# Antibody Fv variants against a Fundidesulfovibrio Amphi-Trp domain-containing protein

Target, an Amphi-Trp domain-containing protein from Fundidesulfovibrio: MSDKTVLLDVEETMLRYDAAVALRKLADDLAQGTLPSAEGGVAVGETLKVEMKGKVKPKDAGVKGSLKVELSWRT

Starting Fv, with heavy and light chains each numbered sequentially: VH: EVQLVQSGAEVKKPGSSVKVSCKASGGTSNNYVISWVRQAPGQGLEWMGGILMIFGRANYAQKFQGRVTITADESTSTAYMELSSLRSEDTAVYYCARRLKLLPRINSWGQGTLVTVSS VL: NFMLTQPHSVSESPGKTVTISCTRSSGSIEHAGVYWYQQRPGSAPTTVIYPESGSLSGVPDRFSGSIDSSSNSASLTISGLKTEDEADYYCQSGNEYTDLIVFGGGTKLTVL

All structures and outcomes here are computed predictions, and no binding was measured.

## Heavy CDR1 and the target's loop

Step 1, heavy S29F, ranks better than the start and becomes the current lead. The serine only grazes target E12, and the phenylalanine has no steady target contact. Heavy Y32 gains a hydrogen bond to E12, so the benefit may be indirect.

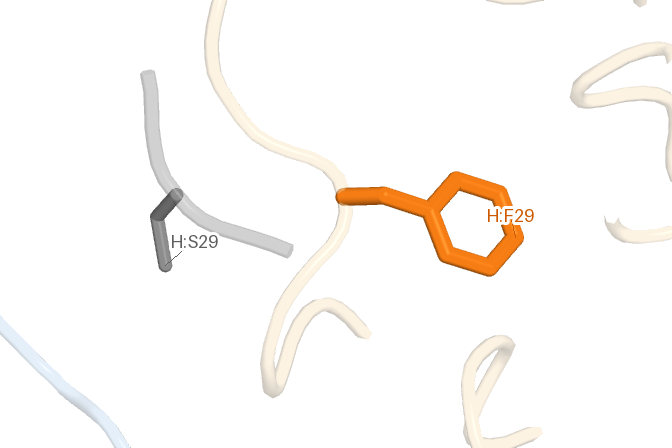
Heavy S29F, with the old binder laid onto the new pose, the old side chain gray and the new one orange; target residues, blue in other close-ups, are too distant to appear. Only one of the repeated predictions is pictured each time, with dashes for its possible hydrogen bonds; the description keeps to bonds found in a majority of the models.

## Contacts along the target's helix

In step 2, light H31Y + light P51L is disfavored by the calculation. Light Y31 still lies against target R24 but loses the histidine's hydrogen bonds to R24 and D28, and light E30 loses its backbone bond to R24. Light L51 keeps the packing against target Y17. The lost bonds are a plausible cause, though neither change is isolated.

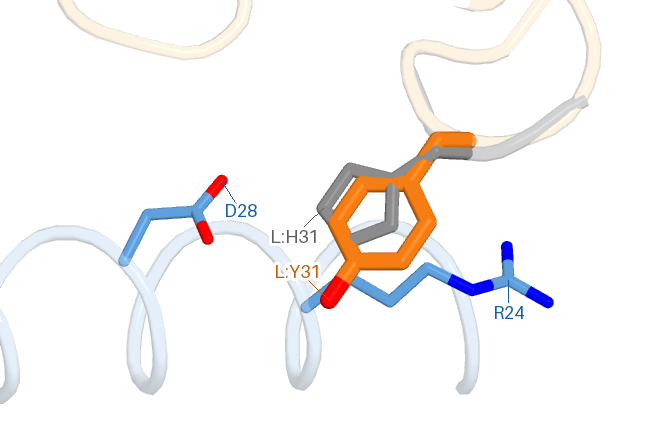
Light H31Y beside target R24 and D28.

Step 3, heavy R105L + light Y97R, ranks far worse. In the current lead, heavy R105 forms a salt bridge with target D18 and light Y97 rests against target Q32. The variant cannot be placed reliably, so blaming the removed charge pair is only an inference.

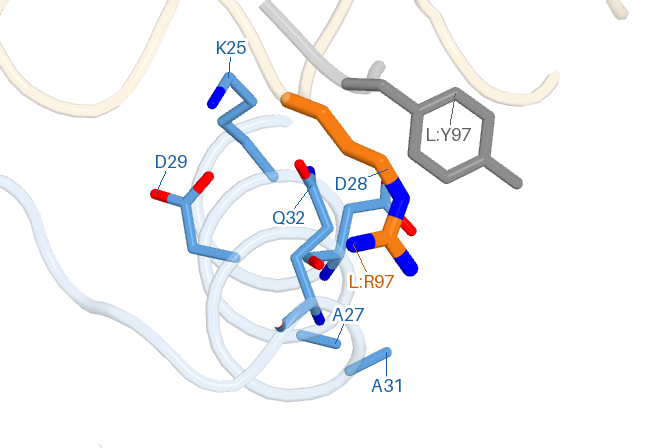
Light Y97R laid onto the earlier design's pose, near target K25, D28, D29 and Q32.

Light Y35N, step 4, is predicted to destabilize the complex greatly, leaving no dependable pose. The tyrosine packs against target Y17 and hydrogen-bonds to D18. Asparagine, shorter and without a ring, probably cannot do both.

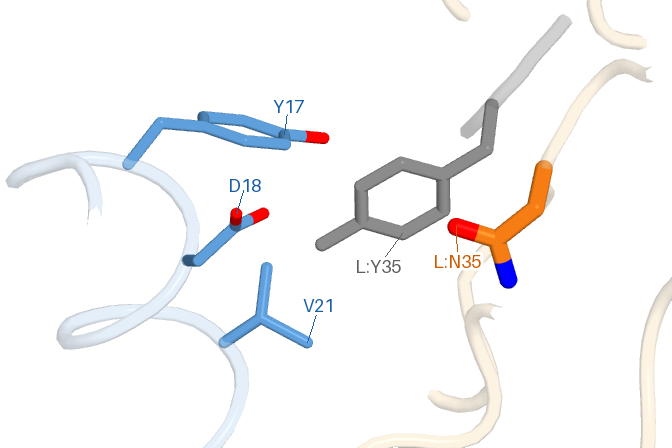
Light Y35N with target Y17, D18 and V21.

Step 5, heavy N30R + light A32Y + light E96T, ranks about level and is not kept. Heavy R30 gains contact with target D9, while light Y32 only skims target V21 and D28. Light T96 replaces an acid lying against target D28, hydrogen-bonds to that residue and touches K25. These added contacts bring no clear net benefit.

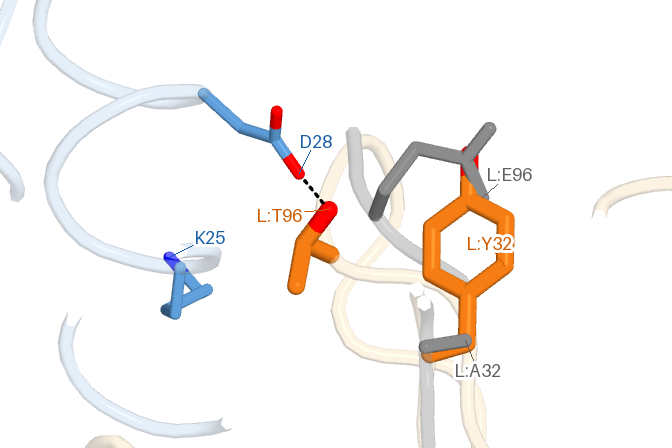
Light E96T + light A32Y near target K25 and D28.

## Light CDR2 and target L15

The calculation is essentially indifferent to light L56N in step 6, and the current lead stands. The leucine's marginal contact with target L15 disappears, suggesting that it contributes little.

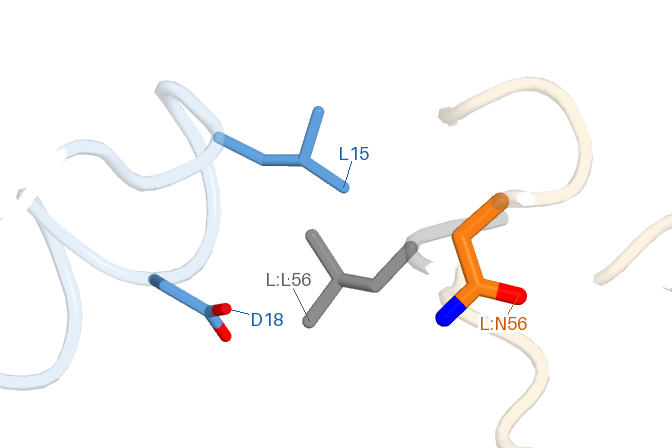
Light L56N with target L15 and D18.

## The helix from target R24 to Q32

Step 7, light H31W + light E96G, is predicted to stabilize the complex, and both changes carry forward. Light W31 retains the histidine's hydrogen bonds to target R24 and D28, and its larger ring packs against both. Light G96 makes a backbone hydrogen bond to target K25, and light Y97 gains contact with target D28. Broader packing and removal of a negative charge beside D28 may both help.

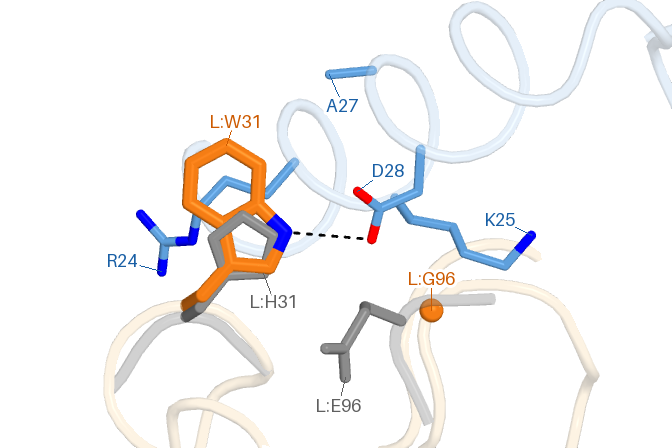
Light H31W + light E96G with target R24, K25, A27 and D28.

With light Y97Q in step 8, the ranking hardly moves, so tyrosine stays. Glutamine gives up contact with target D28 but still touches Q32 and adds a backbone hydrogen bond there, while heavy P104 meets target V21. An aromatic ring appears unnecessary at light 97.

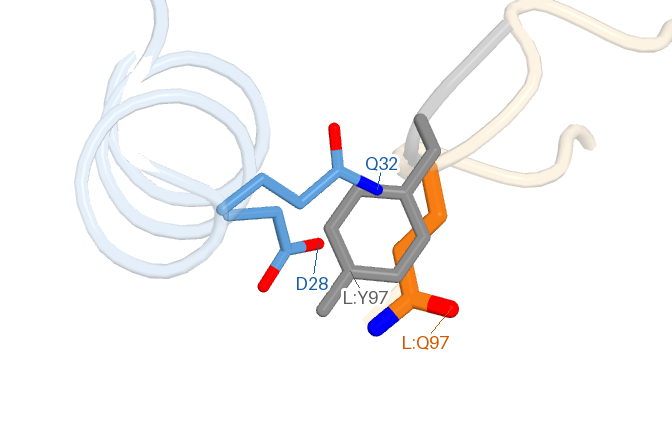
Light Y97Q beside target D28 and Q32.

Step 9, heavy F29S + heavy K101Y + light Y97R, is favored by the calculation and becomes the current lead. Where the lysine only brushes target L8 and P36, heavy Y101 hydrogen-bonds to target K25 and D29 and packs against K25 and P36. Light R97 keeps the tyrosine's contacts and adds a salt bridge to target D28.

Heavy 29 returns to serine, and the bond from heavy Y32 to target E12 is lost, as is the backbone bond from light W31 to target R24. Heavy N31 trades target V10 for L7 and L8. The new polar contacts probably outweigh the losses, though no single change can be credited. Arginine being tolerated at light 97 points to heavy R105L as the likelier problem in step 3.

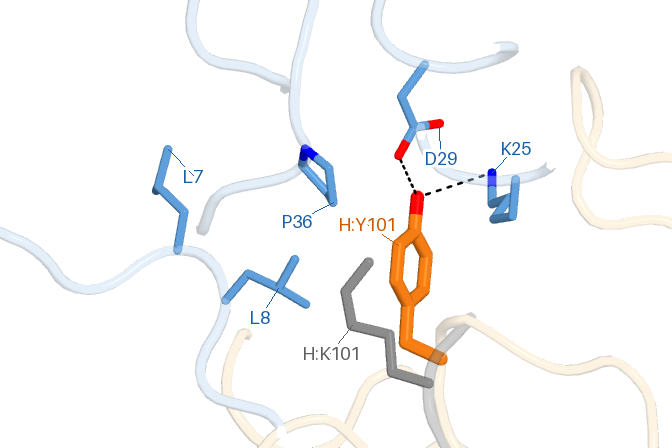
Heavy K101Y among target L7, L8, K25, D29 and P36.

## The surface around target V21, A22 and K25

Light G33A + light V34E + light G96P, step 10, ranks worse. Light A33 packs against target V21, and the other two positions keep their backbone bonds to target Y17 and K25. However, light W31 loses its contact with target A27 and its bond to D28, and light R97 leaves target Q32. The changes may shift these neighboring loops.

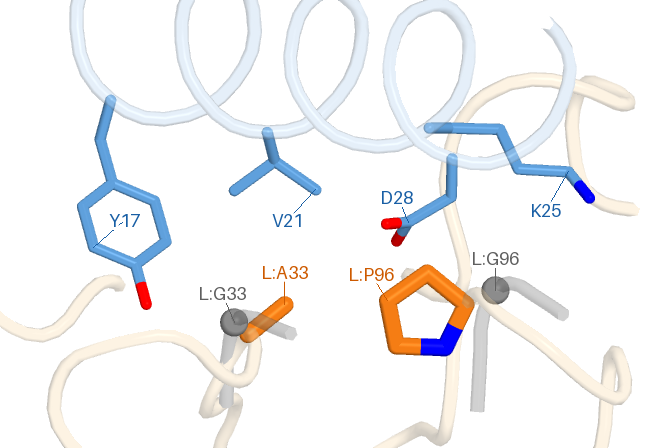
Light G96P + light G33A with target Y17, V21, K25 and D28.

In step 11, heavy L102F is predicted to destabilize the complex. Phenylalanine keeps the leucine's contacts with target L8, A22, K25 and L26 and also reaches V10. Light W31 regains its backbone bond to target R24, but light R97 loses its salt bridge. The bulkier ring may disturb the fit despite touching more residues.

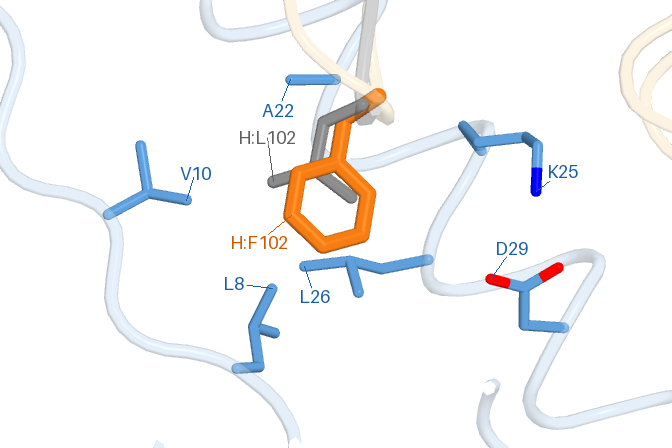
Heavy L102F among target L8, V10, A22, K25 and L26.

The calculation favors light A32N in step 12, making it the current lead. Alanine only grazes target V21, and asparagine only grazes V21 and D28. The contacts do not explain the gain.

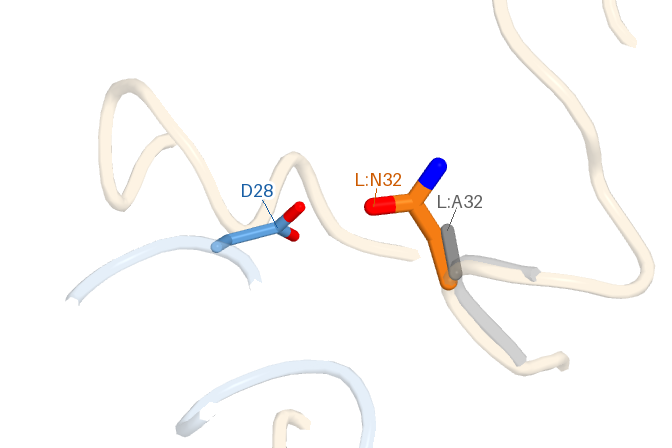
Light A32N near target D28.

Step 13, light G96Y, is strongly disfavored. Tyrosine keeps the backbone bond to target K25, bonds to the backbone of V21 and packs against V21, K25 and D28. Yet light W31 and light R97 lose the same contacts as in step 10, suggesting that bulk at light 96 displaces its neighbors.

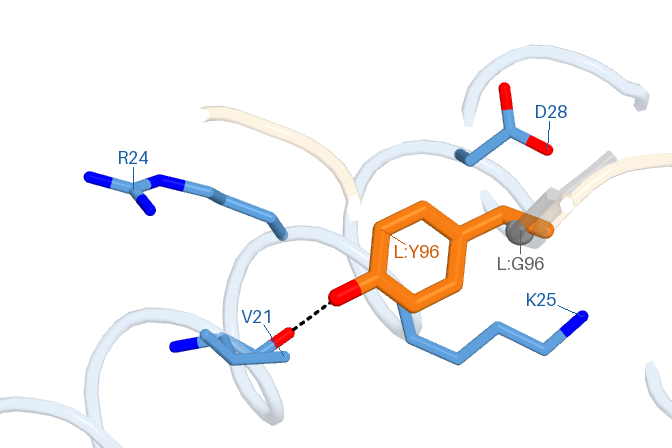
Light G96Y with target V21, R24, K25 and D28.

## Heavy CDR3 and target D18

Heavy L102Y + heavy R105L + light W31Y ranks far worse in step 14. Heavy L105 cannot form the salt bridge to target D18. Heavy Y102 reaches target V10, as phenylalanine does, while heavy L103 loses target M14 and A22. Light Y31 keeps the bond to target D28 but loses A27. Each changed position figures in an earlier disfavored variant, so all three may contribute.

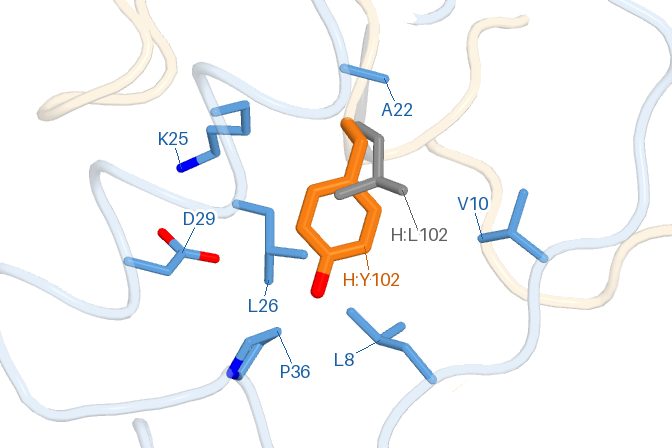
Heavy L102Y among target L8, V10, A22, K25 and L26.

For step 15, heavy L103K + heavy R105G + light P51W, the prediction is a large destabilization. Heavy K103 retains target M14 and D18 but loses the nonpolar V21 and A22, which probably suit leucine better than a charged residue. Heavy G105 removes the salt bridge, and neither light W51 nor light Y35 packs against target Y17. Every variant lacking heavy R105 ranks far worse, although each also carries other changes.

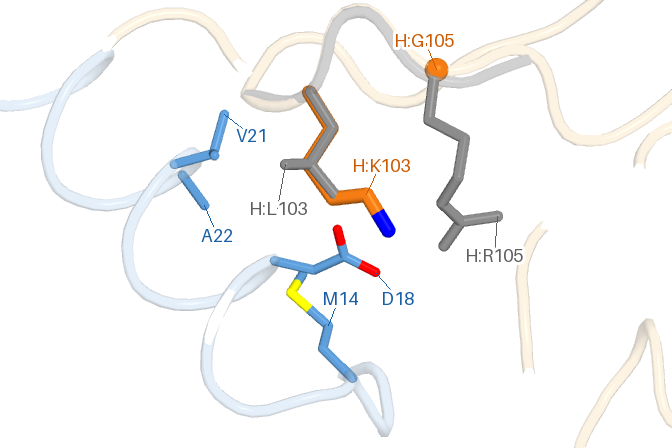
Heavy L103K + heavy R105G with target M14, D18, V21 and A22.

## Heavy CDR2 and the target loop around P36

Step 16, heavy F55I + light G54W + light R97Y, ranks worse. Heavy F55 spans target L7, P36, S37 and A38, whereas the smaller isoleucine covers only P36 and S37. Light W54 adds packing against target L15 and Y17, and light Y97 keeps the arginine's contacts without its charge. Heavy R57 loses target G40, and heavy L102 loses target L8. Thinner coverage of the target's loops may outweigh the gains.

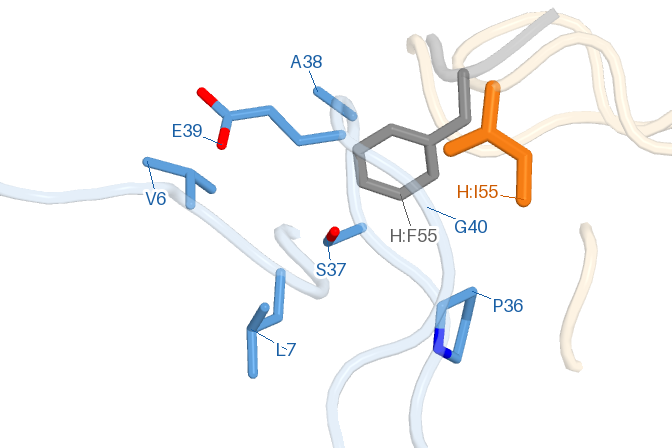
Heavy F55I with target L7, P36, S37, A38 and G40.

## The whole interface

The best design is that of step 12, which ranks far better than the start. It carries heavy K101Y + light H31W + light A32N + light E96G + light Y97R.

Final Fv: VH: EVQLVQSGAEVKKPGSSVKVSCKASGGTSNNYVISWVRQAPGQGLEWMGGILMIFGRANYAQKFQGRVTITADESTSTAYMELSSLRSEDTAVYYCARRLYLLPRINSWGQGTLVTVSS VL: NFMLTQPHSVSESPGKTVTISCTRSSGSIEWNGVYWYQQRPGSAPTTVIYPESGSLSGVPDRFSGSIDSSSNSASLTISGLKTEDEADYYCQSGNGRTDLIVFGGGTKLTVL

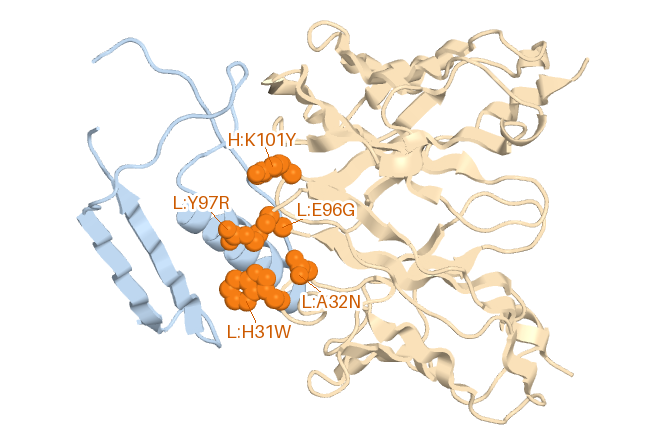
The final complex, with the target pale blue, the binder pale orange and side chains that differ from the start as orange spheres.

The predictions favor a binder that meets the helix's charged residues with polar partners and covers its nonpolar ones with moderate-sized side chains. Around target Y17 and D18, that means tyrosine at light 35 and, on evidence from combined changes, arginine at heavy 105. Leucines at heavy 102 and 103 suit the surface formed by target L8, M14, V21, A22 and L26.

Farther along, the favored combinations place hydrogen-bonding rings at heavy 101 (tyrosine, facing target K25 and D29) and light 31 (tryptophan, facing target R24 and D28). They also have glycine at light 96, arginine at light 97 and phenylalanine at heavy 55. Asparagine at light 32 is favored without an evident contact to explain it.

The predictions argue against shortening light 35 to asparagine, removing the charge at heavy 105, and putting aromatic rings at heavy 102 or light 96, even though those rings add contacts.